Interviewer: The target is methylmalonyl-CoA epimerase: MEKAEVKSVHEVVLAVKDAEKAVSLYEELFGLKFTLSWELPWEKMRVRAAMIGETQFHIVESTSPDGVIAKFIEKKGEGIHHICFKVKGLKEMIERFKEKGVRLVPENPISVGNVSYIFLHPSSTYGVLIELIEEG

The starting antibody Fv is: VH: EVQLVESGGGLVKPGGSLKLSCTASGFTFKLYHMSWVRQTPEKRLEWVAFISDYGRRQYYPDTVKGRFTISRDNAENTLYLQMSSLKSEDTAIYYCARDGEFGLDYWGLGTTLTVSS VL: DIQMTQSPSSLSASLGGRVTITCKASQDIGNYLAWYQHKPGKGPRLLIHYASKLQPGIPSRFSGSGSGRDYSFSISNLEPEDVATYYCLQSGGSYSFGAGTKLELK

Here is the predicted structure of the unmutated complex.
């Protein structure tokens, strides 16, 4: 029986006002290659991404003042929006987290195909929105 | 070389169901969002479905919402489109498209669905 | 939903000539506009993204311009291989395509 554990950092998401300026800075300072990008009009965001090992580093800009990213920046300023951990034994982790009083969002994981995921409210994790994702 | 190969098209009666597949190669499939786009007999292109890289997000136009389901299997590098309650208006060539750095930057050759009584 | 009005529906032009195709959006789409070439029996080919940025490997005789709601696509020095149907795609709000422009040579 495999131990429930975090296997890797899957995503780190940086919320910014101007994605192209932030991309330029990170390319200049760290040599990252932002070879992935997409528009998510349904989410009202624009995404630029670079791979750092197995981790996707996302730089995200809101395309609307009423979008989730714009509201985050209005409340907290530019910065890390969330971190996603890739895990094994997600169900066992969630049971343990509930026993410890960790606030889950939603209460139970969302499953789509062979992927399950859930969020930990920042109040339980020193102000950091944590996403957990498990593949099959 | 990026390749997308669609399959599963055919002739179906109105009200029927059919599942399309798209096999991807030449790129890291799980890093990319994917879409289905169809070309009608009138030669119009219509976006049909979108799925994010790990499948956490799916979007559809109103014309197919509730009837079509996009899904993916990242271990098998395969994209799917499950279609049900098919109508004659769904007759089209269905293309698998990579939704990447330059928008819908690579497309397959398409697979044809004909819905006819 | 954002409507795309593409004009003209067809064109006939001479080798070595120049053509211009336009797409007008029903609202501002913030330069989230791409141009595709489509030939029978093949998948569409992305030529230009973000209104004016040429895809790697696409000849510079293809160009795009515009902003807001109004976008243009041009081909200069027309060659036989340019016979195709051309489409614009907006991605500023969901996805929608123009109706297409069929290009033929005289």
């Amino acid at each position: 029986m495999e131990k429930a554990e975090v296997k890797s950092v899957h995503e780190v998401v940086l919320a910014v006002k101007d994605a192209e300026k932030a991309v330029s800075l990170y390319e200049e300072l760290f040599g990252l290659k932002f070879t992935l990008s997409w528009e998510l009009p349904w989410e009202k965001m624009r995404v630029r991404a670079a791979m750092i090992g197995e981790t996707q580093f996302h730089i995200v800009e809101s395309t609307s003042p009423d979008g989730v990213i714009a509201k985050f920046i209005e409340k907290k300023g530019e910065g890390i929006h969330h971190i996603c951990f890739k895990v094994k034994g997600l169900k066992e982790m969630i049971e343990r987290f509930k026993e410890k009083g960790v606030r889950l969002v939603p209460e139970n994981p969302i499953s789509v195909g062979n992927v399950s995921y859930i969020f930990l409210h920042p109040s339980s994790t020193y102000g950091v929105l944590i996403e957990l994702i498990e593949e099959g | 070389e990026v390749q997308l190969v669609e399959s599963g098209g055919g002739l179906v009666k109105p009200g029927g169901s059919l599942k399309l597949s798209c096999t991807a190669s030449g790129f890291t499939f799980k890093l990319y969002h994917m879409s289905w786009v169809r070309q009608t007999p009138e030669k119009r292109l219509e976006w049909v479905a979108f799925i994010s890289d790990y499948g956490r997000r799916q979007y559809y136009p109103d014309t197919v919402k509730g009837r079509f389901t996009i899904s993916r299997d990242n271990a098998e590098n395969t994209l799917y489109l499950q279609m049900s309650s098919l109508k004659s208006e769904d007759t089209a060539i269905y293309y698998c498209a990579r939704d990447g750095e330059f928008g819908l930057d690579y497309w397959g050759l398409g697979t044809t669905l004909t819905v006819s009584s | 939903d954002i409507q795309m009005t593409q004009s003209p529906s067809s064109l006939s032009a001479s080798l070595g000539g120049r053509v211009t195709i336009t797409c007008k959006a029903s609202q501002d789409i913030g330069n989230y506009l791409a141009w595709y070439q489509h030939k029978p029996g093949k998948g569409p080919r992305l030529l230009i993204h973000y209104a004016s940025k040429l895809q790697p490997g696409i000849p510079s005789r293809f160009s795009g311009s515009g902003s807001g709601r109004d976008y243009s696509f041009s081909i200069s020095n027309l060659e036989p291989e340019d016979v195709a149907t051309y489409y614009c795609l907006q991605s500023g709000g969901s996805y929608s395509f123009g109706a297409g422009t069929k290009l033929e040579l005289k």

All structures and binding effects here are computed predictions, with nothing measured.

Should I expect H:G100L/L:G93M to boost binding? H: and L: mark the antibody's heavy and light chains, target residues are unprefixed, and each chain is numbered sequentially.

Designer: These glycines, in CDR-H3 and CDR-L3, graze S37 and P41 respectively. No, expect a steep decline. No reliable pose emerges. Bulkier residues may crowd or distort the loops, but I can't blame either change alone.

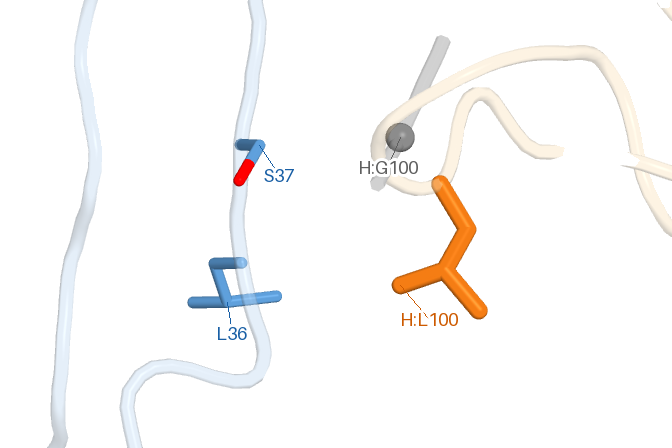
H:G100L near L36 and S37, with the old side chain gray, the new one orange and target residues blue. These views use one predicted model apiece and draw its polar contacts as dashes; the text goes by what most predictions agree on, which may be fewer bonds.

Interviewer: Does H:E101F reduce predicted affinity?

Designer: H:E101, in CDR-H3, hydrogen-bonds to S37 backbone to backbone. No, predicted affinity stays about the same. Phenylalanine keeps that bond, which needs no particular side chain. The starting design stays.

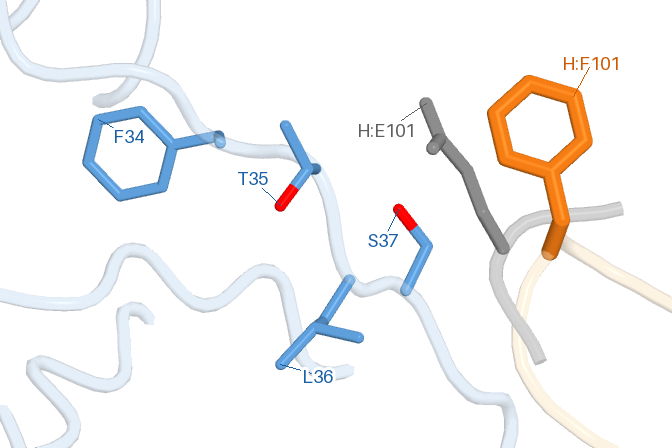
H:E101F with F34, T35, L36 and S37.

Interviewer: Which is predicted to bind more tightly, H:D99Q/H:E101Q or the starting design?

Designer: In CDR-H3, H:D99 has no consistent target contact, while H:E101 has that backbone bond. The mutant is predicted to bind more tightly and becomes the best design so far. H:Q99 brushes W38 and E39, and H:Q101 rests against S37. Removing negative charge near E39 may help, though this pair alone doesn't say which change matters.

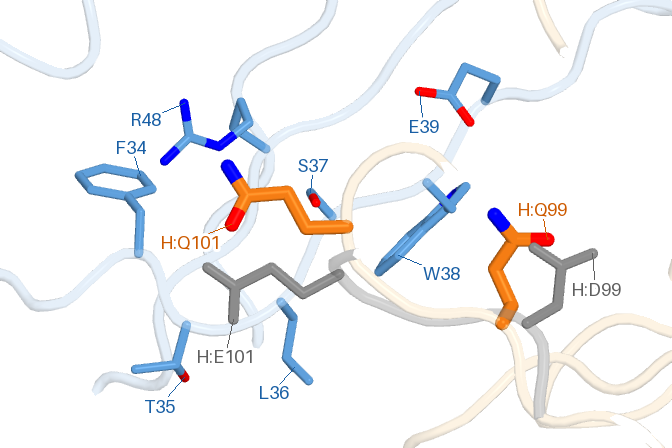
H:D99Q/H:E101Q with S37, W38, E39 and neighboring target residues.

Interviewer: What happens to predicted affinity with H:R56Q?

Designer: H:R56, in CDR-H2, forms salt bridges with E11 and E131 and lies against Y117 and I133. Predicted affinity falls. Glutamine retains only the Y117 contact. Shorter and neutral, it probably cannot replace a positive charge reaching those acidic strand residues.

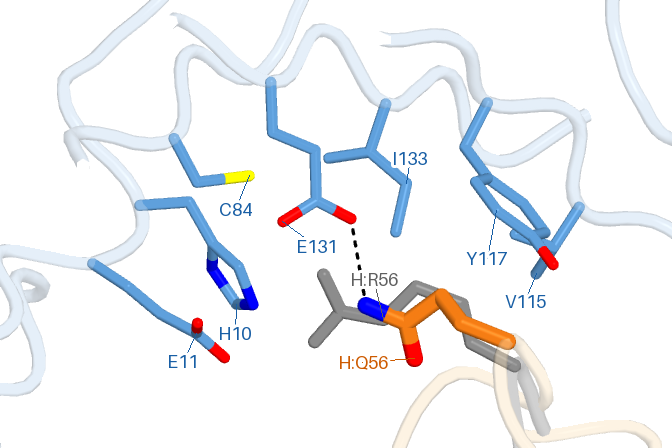
H:R56Q with E11, Y117, E131 and I133.

Interviewer: Is the reversion H:Q101E predicted to out-bind the best design so far?

Designer: H:Q101 sits against S37. No, the prediction is a tie, so glutamine stays. Glutamate makes the same contact. Since this mutant differs from the start only by H:D99Q, that change appears to account for the earlier gain.

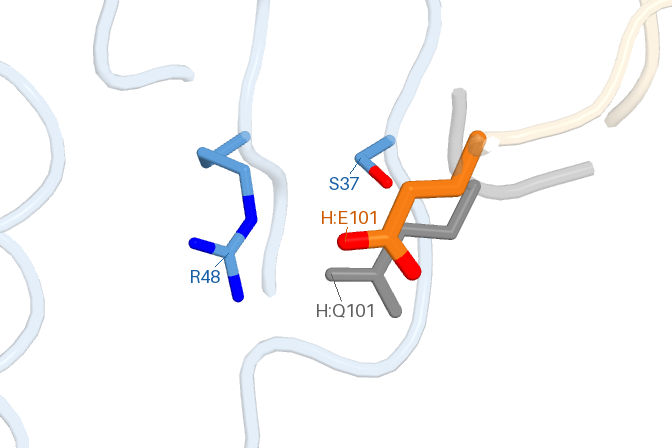
H:Q101E with S37 and R48.

Interviewer: Should I expect a boost from L:S94L?

Designer: L:S94, in CDR-L3, only skims the helix residues P41 and W42. Yes, a boost is expected, and this becomes the best design so far. Leucine nestles against W42, plausibly giving its indole ring a better hydrophobic partner than small, polar serine.

Other adjustments may contribute: H:L31 meets Q56, H:Q58 meets V112, and H:Q101 gains a backbone hydrogen bond with E39. Meanwhile, H:W47 leaves W42 and L:S91 loses its hydrogen bond to E39.

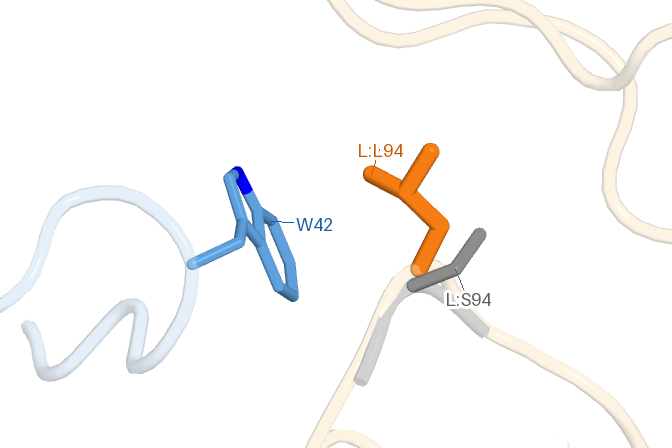
L:S94L beside W42, with the old binder laid onto the new pose.

Interviewer: Does H:Y32R weaken predicted binding?

Designer: H:Y32, in CDR-H1, leans on L36. No, predicted binding is essentially unchanged, and tyrosine stays. Arginine hardly reaches L36, suggesting that the ring's contact contributes little.

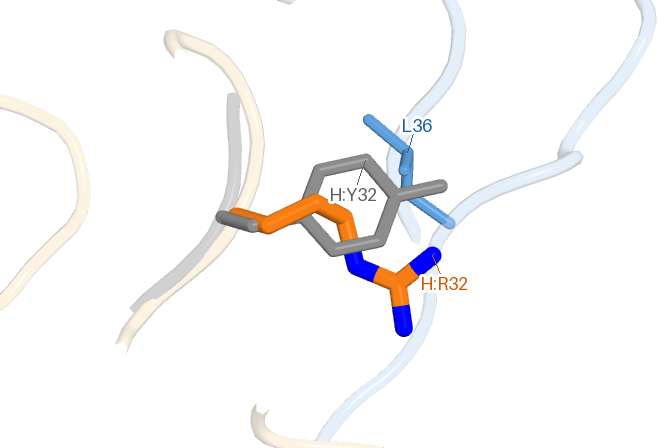
H:Y32R beside L36.

Interviewer: Compare H:H33G with the best design so far: which is expected to bind more tightly?

Designer: H:H33, also in CDR-H1, presses against W38 and hydrogen-bonds to it. The best design so far wins, by a wide predicted margin. Glycine makes no lasting contact, so losing both packing and the polar bond is the likely cause.

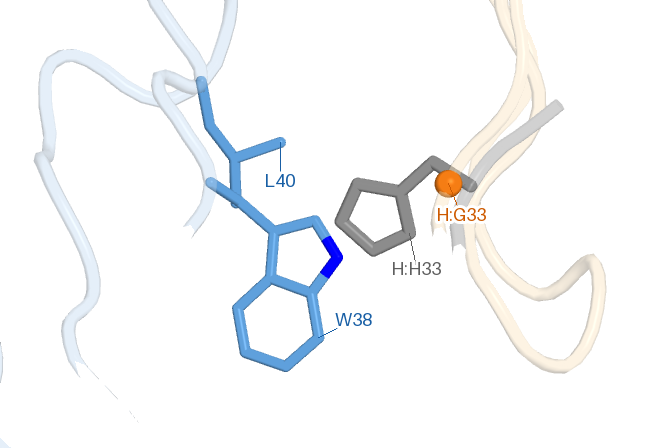
H:H33G with W38 and L40.

Interviewer: How does predicted affinity respond to H:H33S?

Designer: This replaces the same histidine partner of W38. Predicted affinity falls sharply. Serine only grazes W38. H:G100 gains a backbone hydrogen bond to S37 and H:W47 returns to W42, but the heavy-chain contacts gained with L:S94L disappear. A small polar group apparently cannot supply the ring's reach and surface.

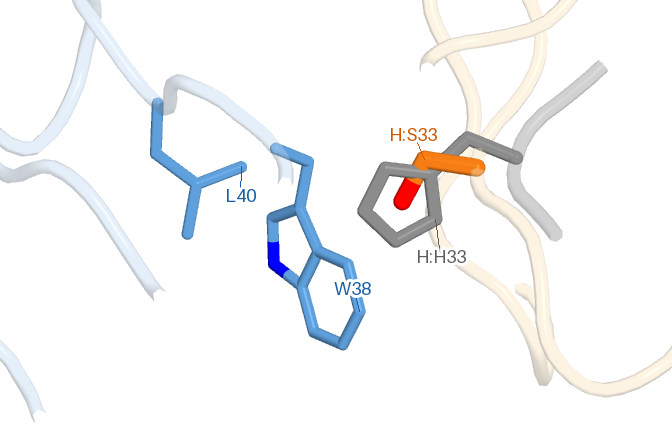
H:H33S with W38 and L40.

Interviewer: Can H:Q101Y/L:G92M be expected to out-bind the best design so far?

Designer: H:Q101 contacts S37 and bonds to the E39 backbone, while L:G92, in CDR-L3, brushes P41. No, it is predicted to fall far short. Tyrosine lies against S37 and R48 without the backbone bond, and methionine skims P41 and T63. The hydrogen bonds from H:D53 to Q56 and L:Y32 to E39 vanish, although L:S91 regains its own. Position H:101 tolerates phenylalanine in the starting design, which casts suspicion on methionine, but neither change is isolated.

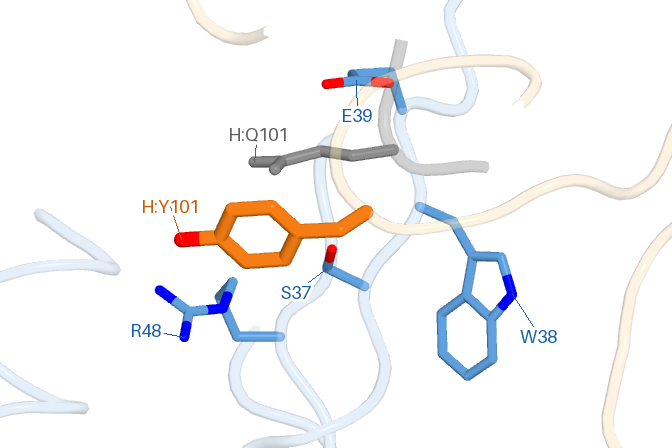
H:Q101Y with S37, W38, E39 and R48.

Interviewer: Should I expect H:D53N to improve binding?

Designer: H:D53, in CDR-H2, hydrogen-bonds to Q56 but sits near the similarly charged E11. No, expect no real change, so aspartate stays. Asparagine lightly touches W38 and Q56, while H:Y54 takes up a hydrogen bond to Q56 and leaves E135. Relief from repulsion may roughly offset the lost contacts.

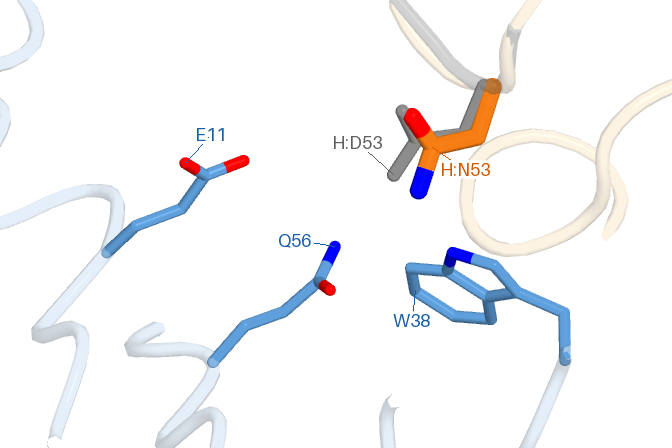
H:D53N with E11, W38 and Q56.

Interviewer: Does H:L31Y/L:G92Y reduce computed affinity?

Designer: H:L31, in CDR-H1, fits against L36, M51 and Q56, and L:G92 just reaches P41. Yes, it greatly reduces predicted affinity. H:Y31 keeps only M51. L:Y92 hydrogen-bonds to the T63 backbone, but E39 loses its hydrogen bonds with H:Q101 and L:Y32 and its contact with H:F102. Either bulky ring could be disturbing the fit.

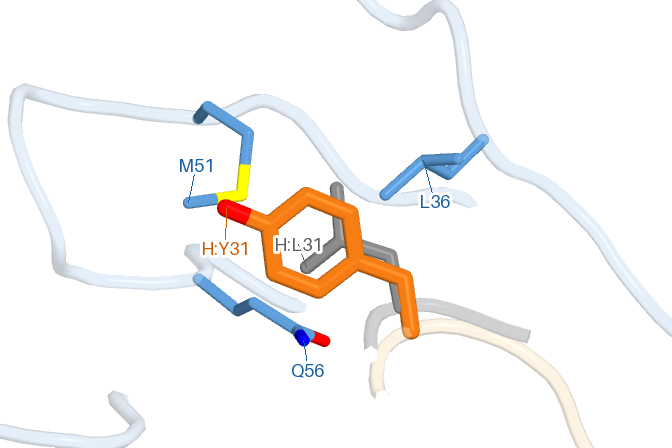
H:L31Y with L36, M51 and Q56.

Interviewer: Which is predicted to bind more tightly, H:L31F/L:Y32L or the best design so far?

Designer: H:L31 has those same partners, while L:Y32, in CDR-L1, contacts E39 and P41 and hydrogen-bonds to E39. Predictions strongly favor the best design so far. Phenylalanine keeps only L36, and L:L32 touches E39 but has no hydroxyl to bond with it. H:D53 also loses its bond to Q56. Poorer fit at either site could explain the drop.

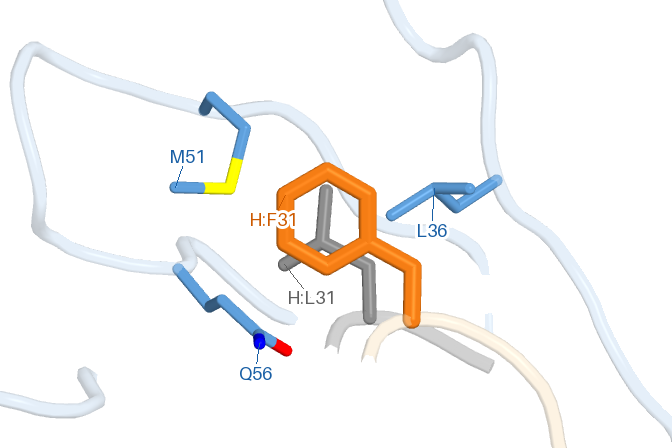
H:L31F with L36, M51 and Q56.

Interviewer: Is H:L31I/H:R57Y expected to out-bind the best design so far?

Designer: Besides that leucine, this replaces H:R57 in CDR-H2, which lies along the helix residue E43 and forms a salt bridge with it. No, predicted binding falls far short. Isoleucine holds no stable contact, tyrosine merely brushes F119, and the pose shifts. Isoleucine's branching near the backbone, the missing salt bridge, or both may be responsible.

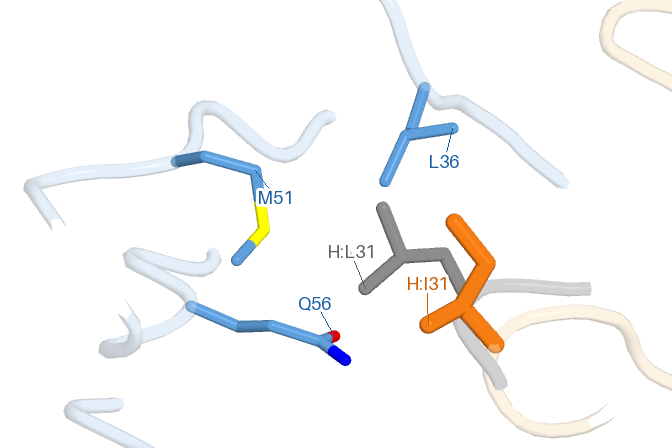
H:L31I with L36, M51 and Q56.

Interviewer: Which design is best overall?

Designer: The one carrying H:D99Q/H:E101Q/L:S94L, with a confidently modelled interface and far better predicted binding than the start: VH: EVQLVESGGGLVKPGGSLKLSCTASGFTFKLYHMSWVRQTPEKRLEWVAFISDYGRRQYYPDTVKGRFTISRDNAENTLYLQMSSLKSEDTAIYYCARQGQFGLDYWGLGTTLTVSS VL: DIQMTQSPSSLSASLGGRVTITCKASQDIGNYLAWYQHKPGKGPRLLIHYASKLQPGIPSRFSGSGSGRDYSFSISNLEPEDVATYYCLQSGGLYSFGAGTKLELK

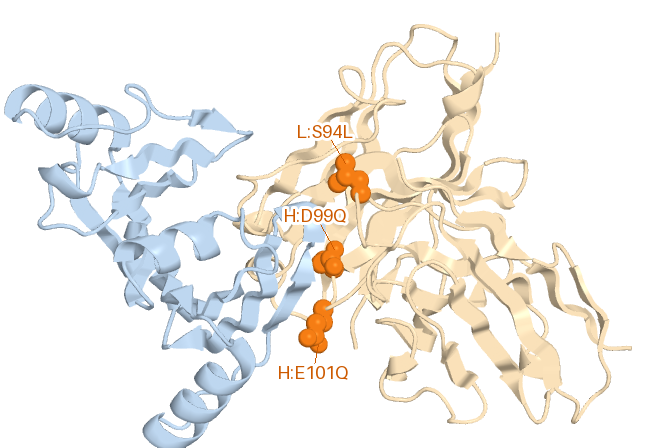
The final complex, with the target pale blue, the binder pale orange and side chains differing from the start as orange spheres.

Interviewer: What does this target want from a binder?

Designer: The predictions favor histidine at H:33 against W38, a long positive side chain at H:56 reaching E11 and E131, hydrophobic leucine at L:94 against W42, and neutral glutamine over aspartate at H:99 near E39. Positions H:32, H:53 and H:101 tolerate the single changes tried.

With less certainty, because the evidence comes from paired changes, the predictions favor keeping leucine at H:31, arginine at H:57 and tyrosine at L:32, and avoiding bulk at the glycines H:100, L:92 and L:93. They most clearly disfavor shrinking H:H33 or removing the charge of H:R56.